The target is a Cupin type-2 domain-containing protein from Pseudomonadota.

Target sequence: MARTRVVRNGEGAVVAPWRVKSSGDLSDGRFDLMVGEVPYRSGPPLHRHEDQEDTFYVLEGVLTVQGDDEIFEAGPGDFVTFPPGVAHTFDNLEPGQPPVRVLNIMTPGGYDRAIAAFNELGAQMADLAKAQAVGKRFKVEIVGPPIHEKLG

Starting minibinder: SRAYKELLERAEEIYKEAEKNPSPSPEMPKALEQYREVIELAKSKKGDRLGLAFAFYMFASALQAQ

Backbone model:
Amino acid sequence: MARTRVVRNGEGAVVAPWRVKSSGDLSDGRFDLMVGEVPYRSGPPLHRHEDQEDTFYVLEGVLTVQGDDEIFEAGPGDFVTFPPGVAHTFDNLEPGQPPVRVLNIMTPGGYDRAIAAFNELGAQMADLAKAQAVGKRFKVEIVGPPIHEKLG
Amino acid sequence: SRAYKELLERAEEIYKEAEKNPSPSPEMPKALEQYREVIELAKSKKGDRLGLAFAFYMFASALQAQ
Repeated sequence: MARTRVVRNGEGAVVAPWRVKSSGDLSDGRFDLMVGEVPYRSGPPLHRHEDQEDTFYVLEGVLTVQGDDEIFEAGPGDFVTFPPGVAHTFDNLEPGQPPVRVLNIMTPGGYDRAIAAFNELGAQMADLAKAQAVGKRFKVEIVGPPIHEKLG
Repeated sequence: SRAYKELLERAEEIYKEAEKNPSPSPEMPKALEQYREVIELAKSKKGDRLGLAFAFYMFASALQAQ
């Protein structure tokens, strides 16, 4: 029987680097919803999802985002979505800024399992072929450098 | 290379801060250990540049999480 679910602030499973508020398992495949922080110059490499739309809503701070060759800033209350196939990434490039707080939504759900699989690989993620092999199982591919390696 | 050296310097700063102000999360000891291992791979020039960037990303945010 379906019921209202409440996950309080500070609650939800940690699947580093995310705190999971909902997932494919909890939403019958409909979406993931995760909260995370982006420290100064600590954003991920450029990547793309084959079948998922990757959405960011900025909770606190100013996030620098890249979609294909476009780079721009998003501040609190802004909404950025990357359709399937769009190479994308994000970063915190404002000197002195605390970690940017973001809400991430993946549609459809299931990306939390990819993150868990990457965590199982651990430091072996430094071997790109191994990281890509994991990513392929979840239809995600690393395709380029983080923004902070491109911009000062 | 400059970018590689900057990546390593950044990673060392994050690691030192996390040791001083560890997250209360029960996941933090493992994340800290993994991050240290990635730093050692970077120092020994083992691992791919993009793989290292991904690994640092995956663990850096966890080290600084509430």

Every structure and outcome here is a computed prediction; no binding was measured.

## Round 1: Gln34 and Tyr57

In p.Gln34Glu + p.Tyr57Leu, the binder gives up a glutamine hydrogen-bonded to the target's Ala123 backbone and a helix 3 tyrosine resting against target Pro17, Gly43, Pro44 and Phe90. Against the starting design, predicted affinity falls sharply. No reliable pose emerges. Leucine may be a poor substitute for the flat ring, though neither swap is tested alone.

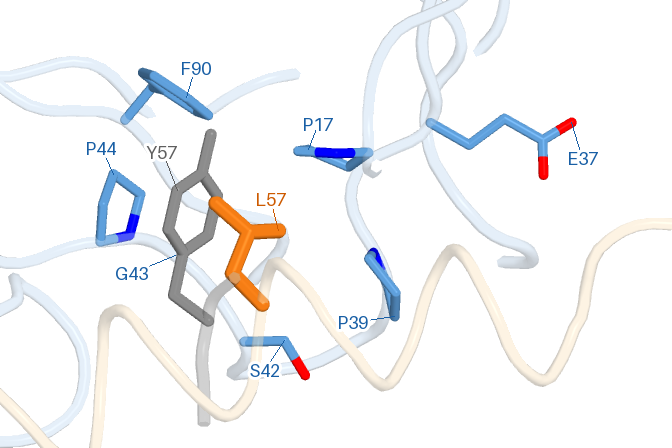
The p.Tyr57Leu site, old side chain gray and new orange, with target Pro17, Gly43, Pro44 and Phe90 in blue. In every panel, a dashed line is a polar contact in that particular model; some don't hold up in repeat predictions, and the text doesn't count them.

## Round 2: Glu6

The swap p.Glu6Arg reverses a helix 1 charge that pairs with target Arg41. Introducing it raises predicted affinity, making this the working design. Arg6 only grazes target Gly152, while binder Gln64 gains a hydrogen bond to target Ser42. These contacts do not readily explain the gain.

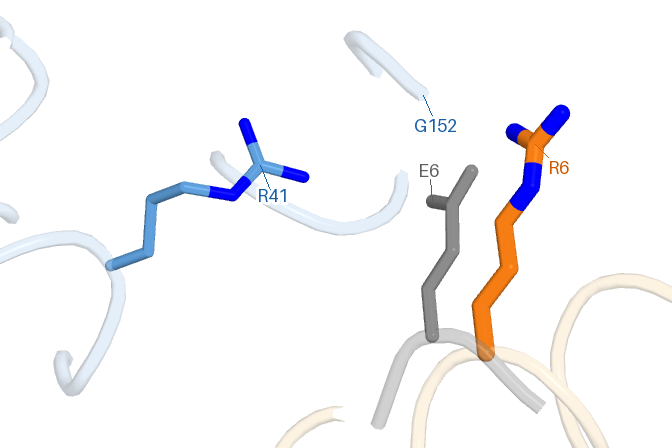
The p.Glu6Arg swap with target Arg41 and Gly152.

## Round 3: Phe59 and Gln66

In p.Phe59Asn + p.Gln66Asn, the outgoing ring lies against target Gly122 and Met125, and the terminal glutamine brushes target Glu37. The modelled interaction is weaker than the working design's. Asn59 scarcely reaches Met125, and Asn66 has no lasting contact. Lost hydrophobic packing at position 59 is a plausible cause, but is not isolated.

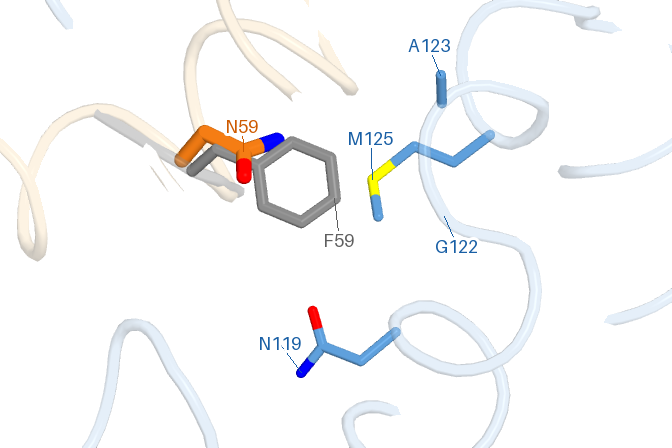
The p.Phe59Asn swap with target Gly122 and Met125.

## Round 4: Leu50 and Tyr57

The pair p.Leu50Gly + p.Tyr57Leu removes a leucine touching target Leu128, Ile142, Gly144 and Pro145, along with the ring beside target Pro44 and Phe90. The predicted complex appears far less stable. The binder has no dependable placement, perhaps because helix 3 loses packing at both sites and glycine loosens helices.

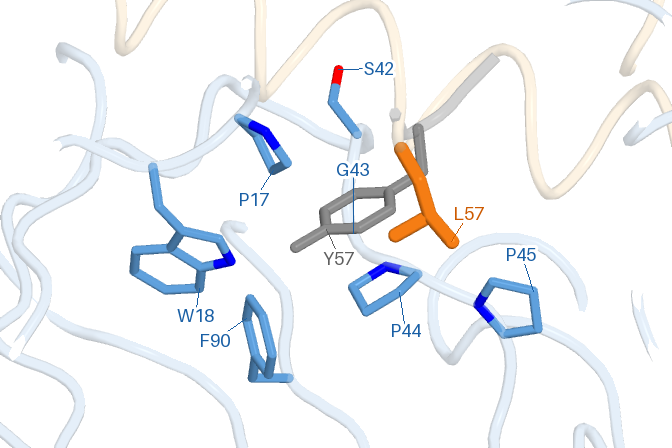
The p.Tyr57Leu swap, overlaid on the earlier pose, with target Pro17, Pro44 and Phe90.

## Round 5: Ala55

The swap p.Ala55Thr enlarges a helix 3 residue that sits against target Met125. Predicted affinity worsens. Thr55 keeps that contact and hydrogen-bonds to the target's Ala126 backbone, but binder Gln64 loses its bond to target Ser42. Threonine's branching may suit this helical site poorly.

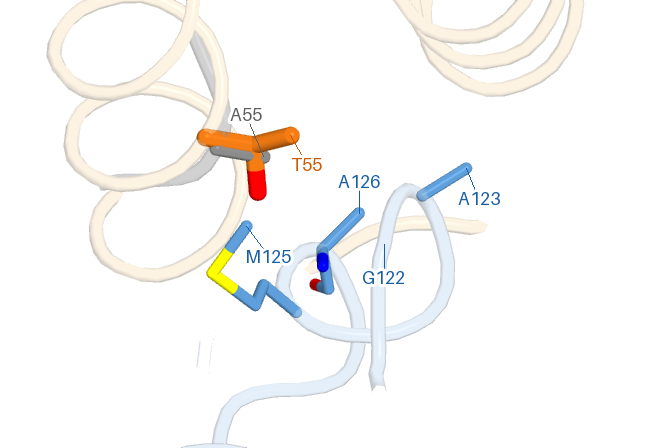
The p.Ala55Thr swap with target Met125 and Ala126.

## Round 6: Arg10 and Glu27

In p.Arg10Ile + p.Glu27Gln, the original arginine hydrogen-bonds to the target's Tyr40 backbone, and the helix 2 glutamate leans on target Val14. Computed affinity improves, and both swaps join the working design. Ile10 packs against target Arg41 and His148, Gln27 only skims Val14, and binder Glu13 gains a salt bridge to Arg41. Removing a positive charge near Arg41 may help, though either swap could contribute.

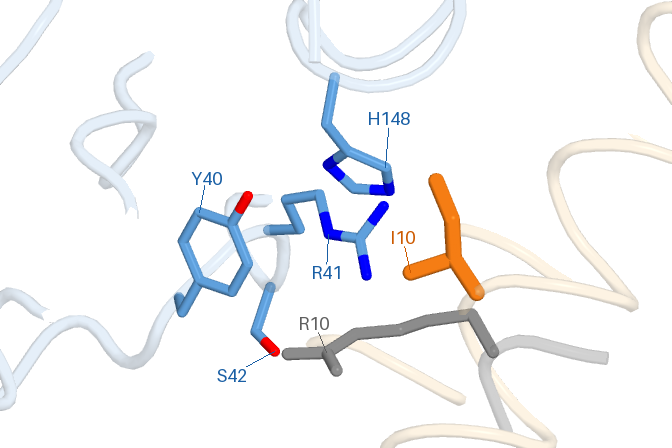
The p.Arg10Ile swap with target Tyr40, Arg41 and His148.

## Round 7: Ala55 and Tyr57

The pair p.Ala55Tyr + p.Tyr57Glu replaces the alanine on target Met125 and the ring on target Pro17, Gly43, Pro44 and Phe90. Relative to the working design, it greatly lowers predicted affinity. No convincing pose remains. Crowding at position 55, a charge facing nonpolar surface at 57, or both could be responsible.

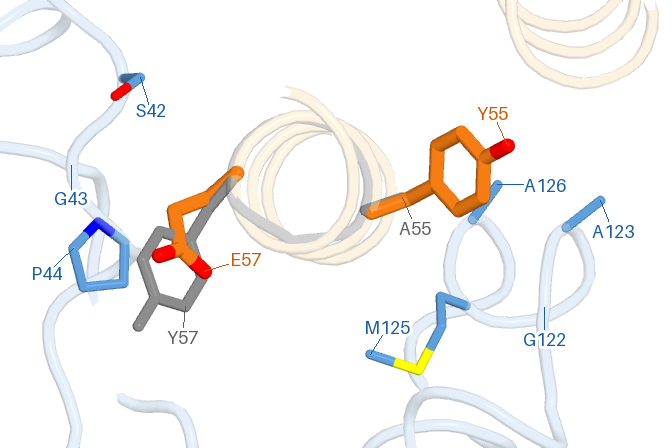
The p.Ala55Tyr + p.Tyr57Glu swaps with target Gly43, Pro44 and Met125.

## Round 8: Gly51

The swap p.Gly51Ile adds a side chain where helix 3 lightly meets target Met125, Ala126 and Leu128. Introducing it lowers expected affinity. Ile51 packs against these and target Pro45, yet helix 1 loses Ala3's contact with target Glu149 and Glu13's salt bridge. The bulk may nudge the binder out of position.

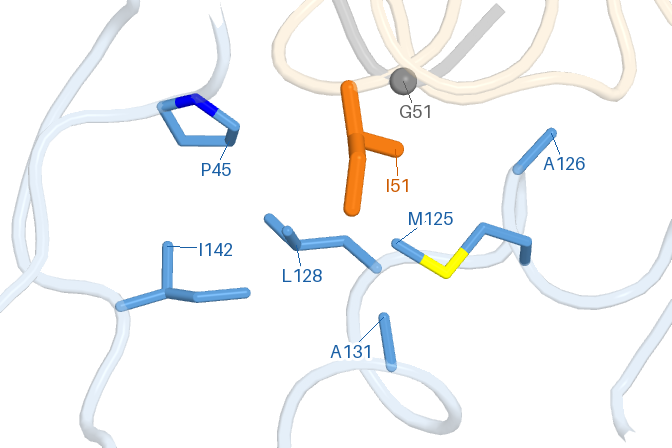
The p.Gly51Ile swap, with the old binder overlaid on the new pose, near target Pro45, Met125, Ala126 and Leu128.

## Round 9: Ile10

The swap p.Ile10Ala trims the side chain lying on target Arg41 and His148. The binder's modelled interaction weakens. Ala10 makes no persistent contact, and the bridge from binder Glu13 to Arg41 disappears, suggesting that isoleucine's reach helps seat helix 1.

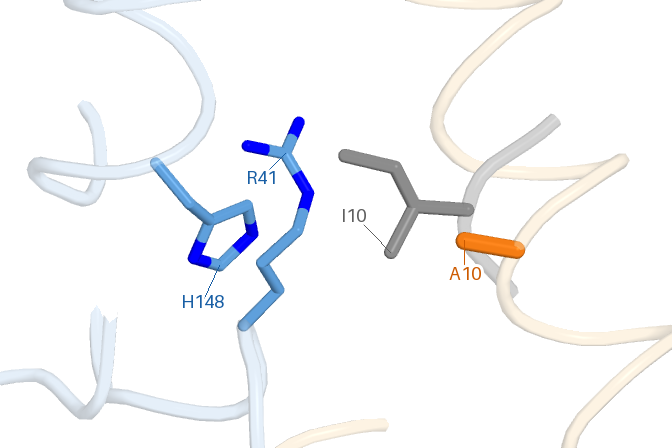
The p.Ile10Ala swap with target Arg41 and His148.

## Round 10: Tyr57

The swap p.Tyr57Phe takes the hydroxyl off the ring facing target Pro17, Gly43, Pro44 and Phe90. The predicted complex appears about as stable as before, and the working design keeps tyrosine. Phe57 retains these contacts and adds target Trp18, so the ring probably matters more than its hydroxyl.

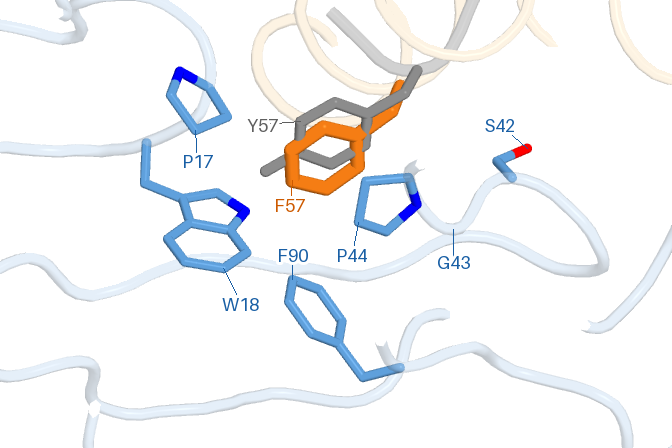
The p.Tyr57Phe swap with target Pro17, Trp18, Pro44 and Phe90.

## Round 11: Asp48 and Leu52

In p.Asp48Ser + p.Leu52Val, the outgoing loop aspartate hydrogen-bonds to the target backbone at Ala126 and Leu128, close to target Asp127; the leucine touches Ala126. Predicted affinity improves, and both swaps are carried forward. Ser48 bonds to the same backbone stretch, Val52 still meets Ala126, and binder Leu7 gains packing on target Pro146 and Glu149. Relief of charge repulsion is a likely reason, though valine's share is unknown.

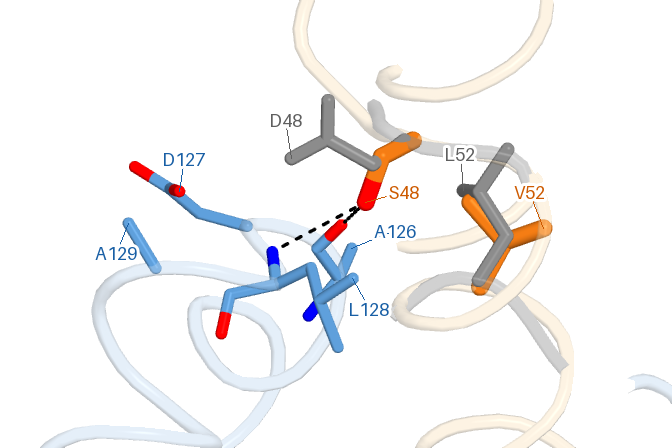
The p.Asp48Ser + p.Leu52Val swaps with target Ala126, Asp127 and Leu128.

## Round 12: Ile10 and Phe54

The pair p.Ile10Phe + p.Phe54Tyr alters the isoleucine on target Arg41 and His148 and the ring nestled among target Pro45, Phe118, Met125, Ala131 and Ile142. Computed affinity declines steeply. Phe10 contacts target Tyr40 and Arg41, while Tyr54 loses Ala131 and hydrogen-bonds to target Tyr111. That bond may not repay burying a hydroxyl in a greasy pocket, but Phe10's bulk could also hurt.

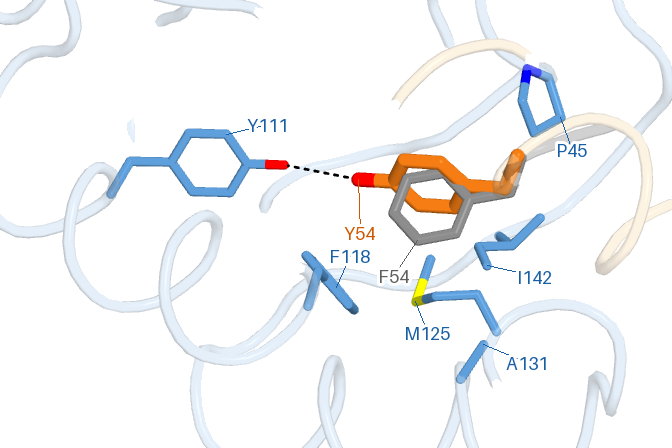
The p.Phe54Tyr swap with target Tyr111, Phe118, Met125 and Ile142.

## Round 13: Tyr57 and Gln64

The pair p.Tyr57Gln + p.Gln64Val replaces the ring on target Pro17, Gly43, Pro44 and Phe90 and a glutamine on target Pro39. Predicted affinity drops far below the working design's. Gln57 keeps only Gly43 and Pro44, while Val64 holds Pro39 and adds target Pro99. The missing ring is the likelier cause, although the swaps are not separated.

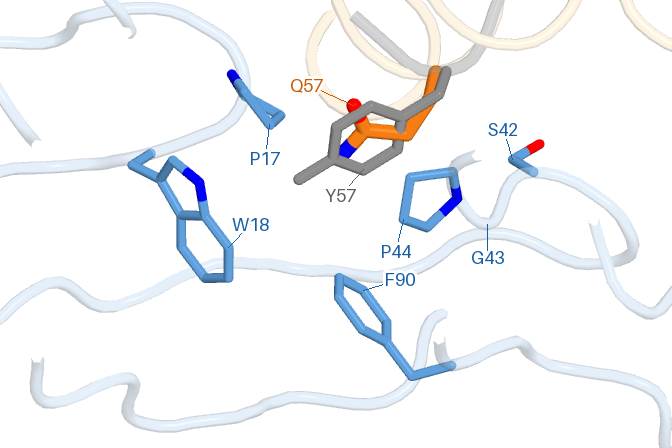
The p.Tyr57Gln swap with target Pro17, Gly43, Pro44 and Phe90.

## Round 14: Leu7

The swap p.Leu7Lys puts a charge where helix 1 rests on target Pro146 and Glu149. Introducing it reduces predicted affinity. Lys7 hydrogen-bonds to target His148 and forms a salt bridge with Glu149, but leaves Pro146, and binder Glu13 loses its own bridge. The new polar contacts apparently fail to offset those losses.

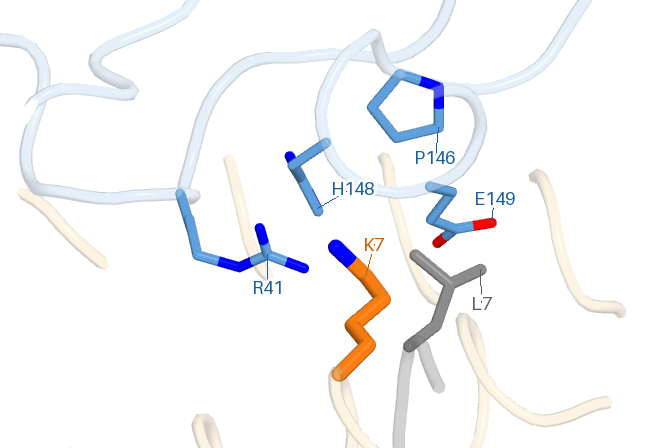
The p.Leu7Lys swap with target Pro146, His148 and Glu149.

## Round 15: Phe59

The swap p.Phe59Tyr adds a hydroxyl to the ring covering target Gly122 and Met125. The modelled interaction is weaker. Tyr59 keeps both contacts, so local packing offers no explanation. More distant losses, of binder Leu7's packing and Glu13's salt bridge, may reflect a shifted pose.

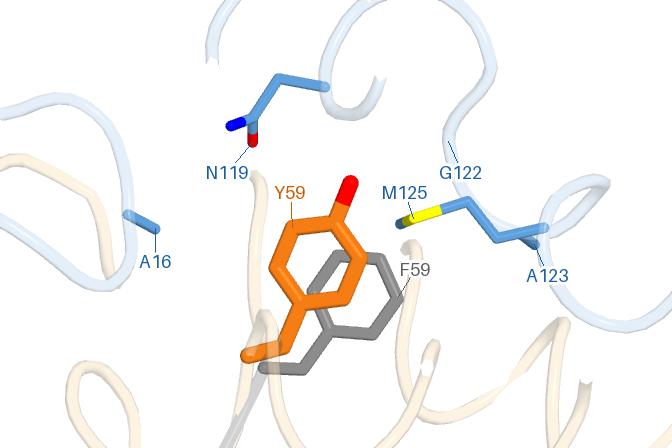
The p.Phe59Tyr swap with target Gly122 and Met125.

## Round 16: Leu41 and Ser48

In p.Leu41Met + p.Ser48Leu, the original helix 2 leucine touches target Ala123, and the serine bonds to the target backbone at Ala126 and Leu128. The predicted complex appears much less stable. Met41 adds contact with Ala126, but Leu48 loses the hydrogen bonds and binder Val52 leaves Ala126. Losing the loop's anchor probably dominates, though methionine is not tested alone.

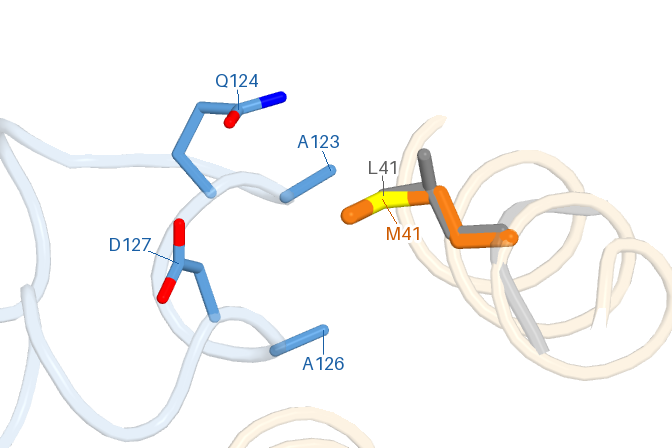
The p.Leu41Met swap with target Ala123 and Ala126.

## What the predictions favor

The best design carries p.Glu6Arg + p.Arg10Ile + p.Glu27Gln + p.Asp48Ser + p.Leu52Val and is predicted to bind far better than the start, with a confidently modelled interface.

Final sequence: SRAYKRLLEIAEEIYKEAEKNPSPSPQMPKALEQYREVIELAKSKKGSRLGVAFAFYMFASALQAQ

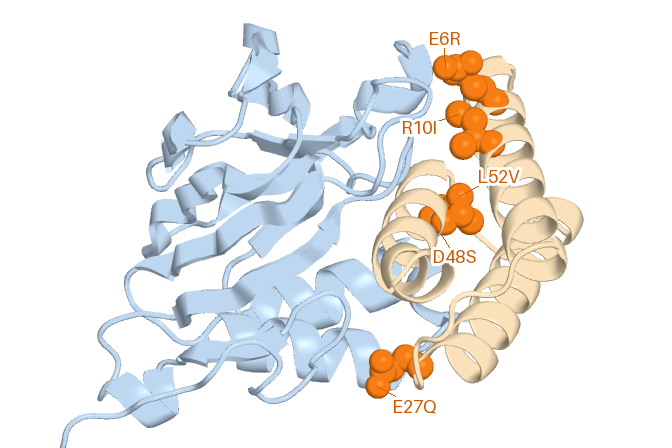
The whole final complex, target pale blue and binder pale orange, with side chains changed from the start as orange spheres.

The predictions favor a hydrophobic face on binder helix 3: Leu50 against target Leu128 and Ile142, Phe54 beside target Phe118, and Met58 and Phe59 on target Met125. Position 57 appears to need an aromatic ring, tyrosine or phenylalanine. Every variant without one fares far worse, though each carries another swap. Positions 51 and 55 do best left small.

In the binder's loop, the models favor a small, neutral hydrogen-bonding residue at 48, beside target Asp127. On helix 1 they favor aliphatic side chains at 7 and 10, with Glu13 paired to target Arg41. Arginine is preferred to glutamate at 6, and in the final model it bonds to the target backbone at His148, Glu149 and Leu151.

The predictions argue against asparagine or tyrosine at binder position 59 and, less certainly, tyrosine at 54 or leucine at 48. They also caution against buying a new polar contact at the expense of existing packing.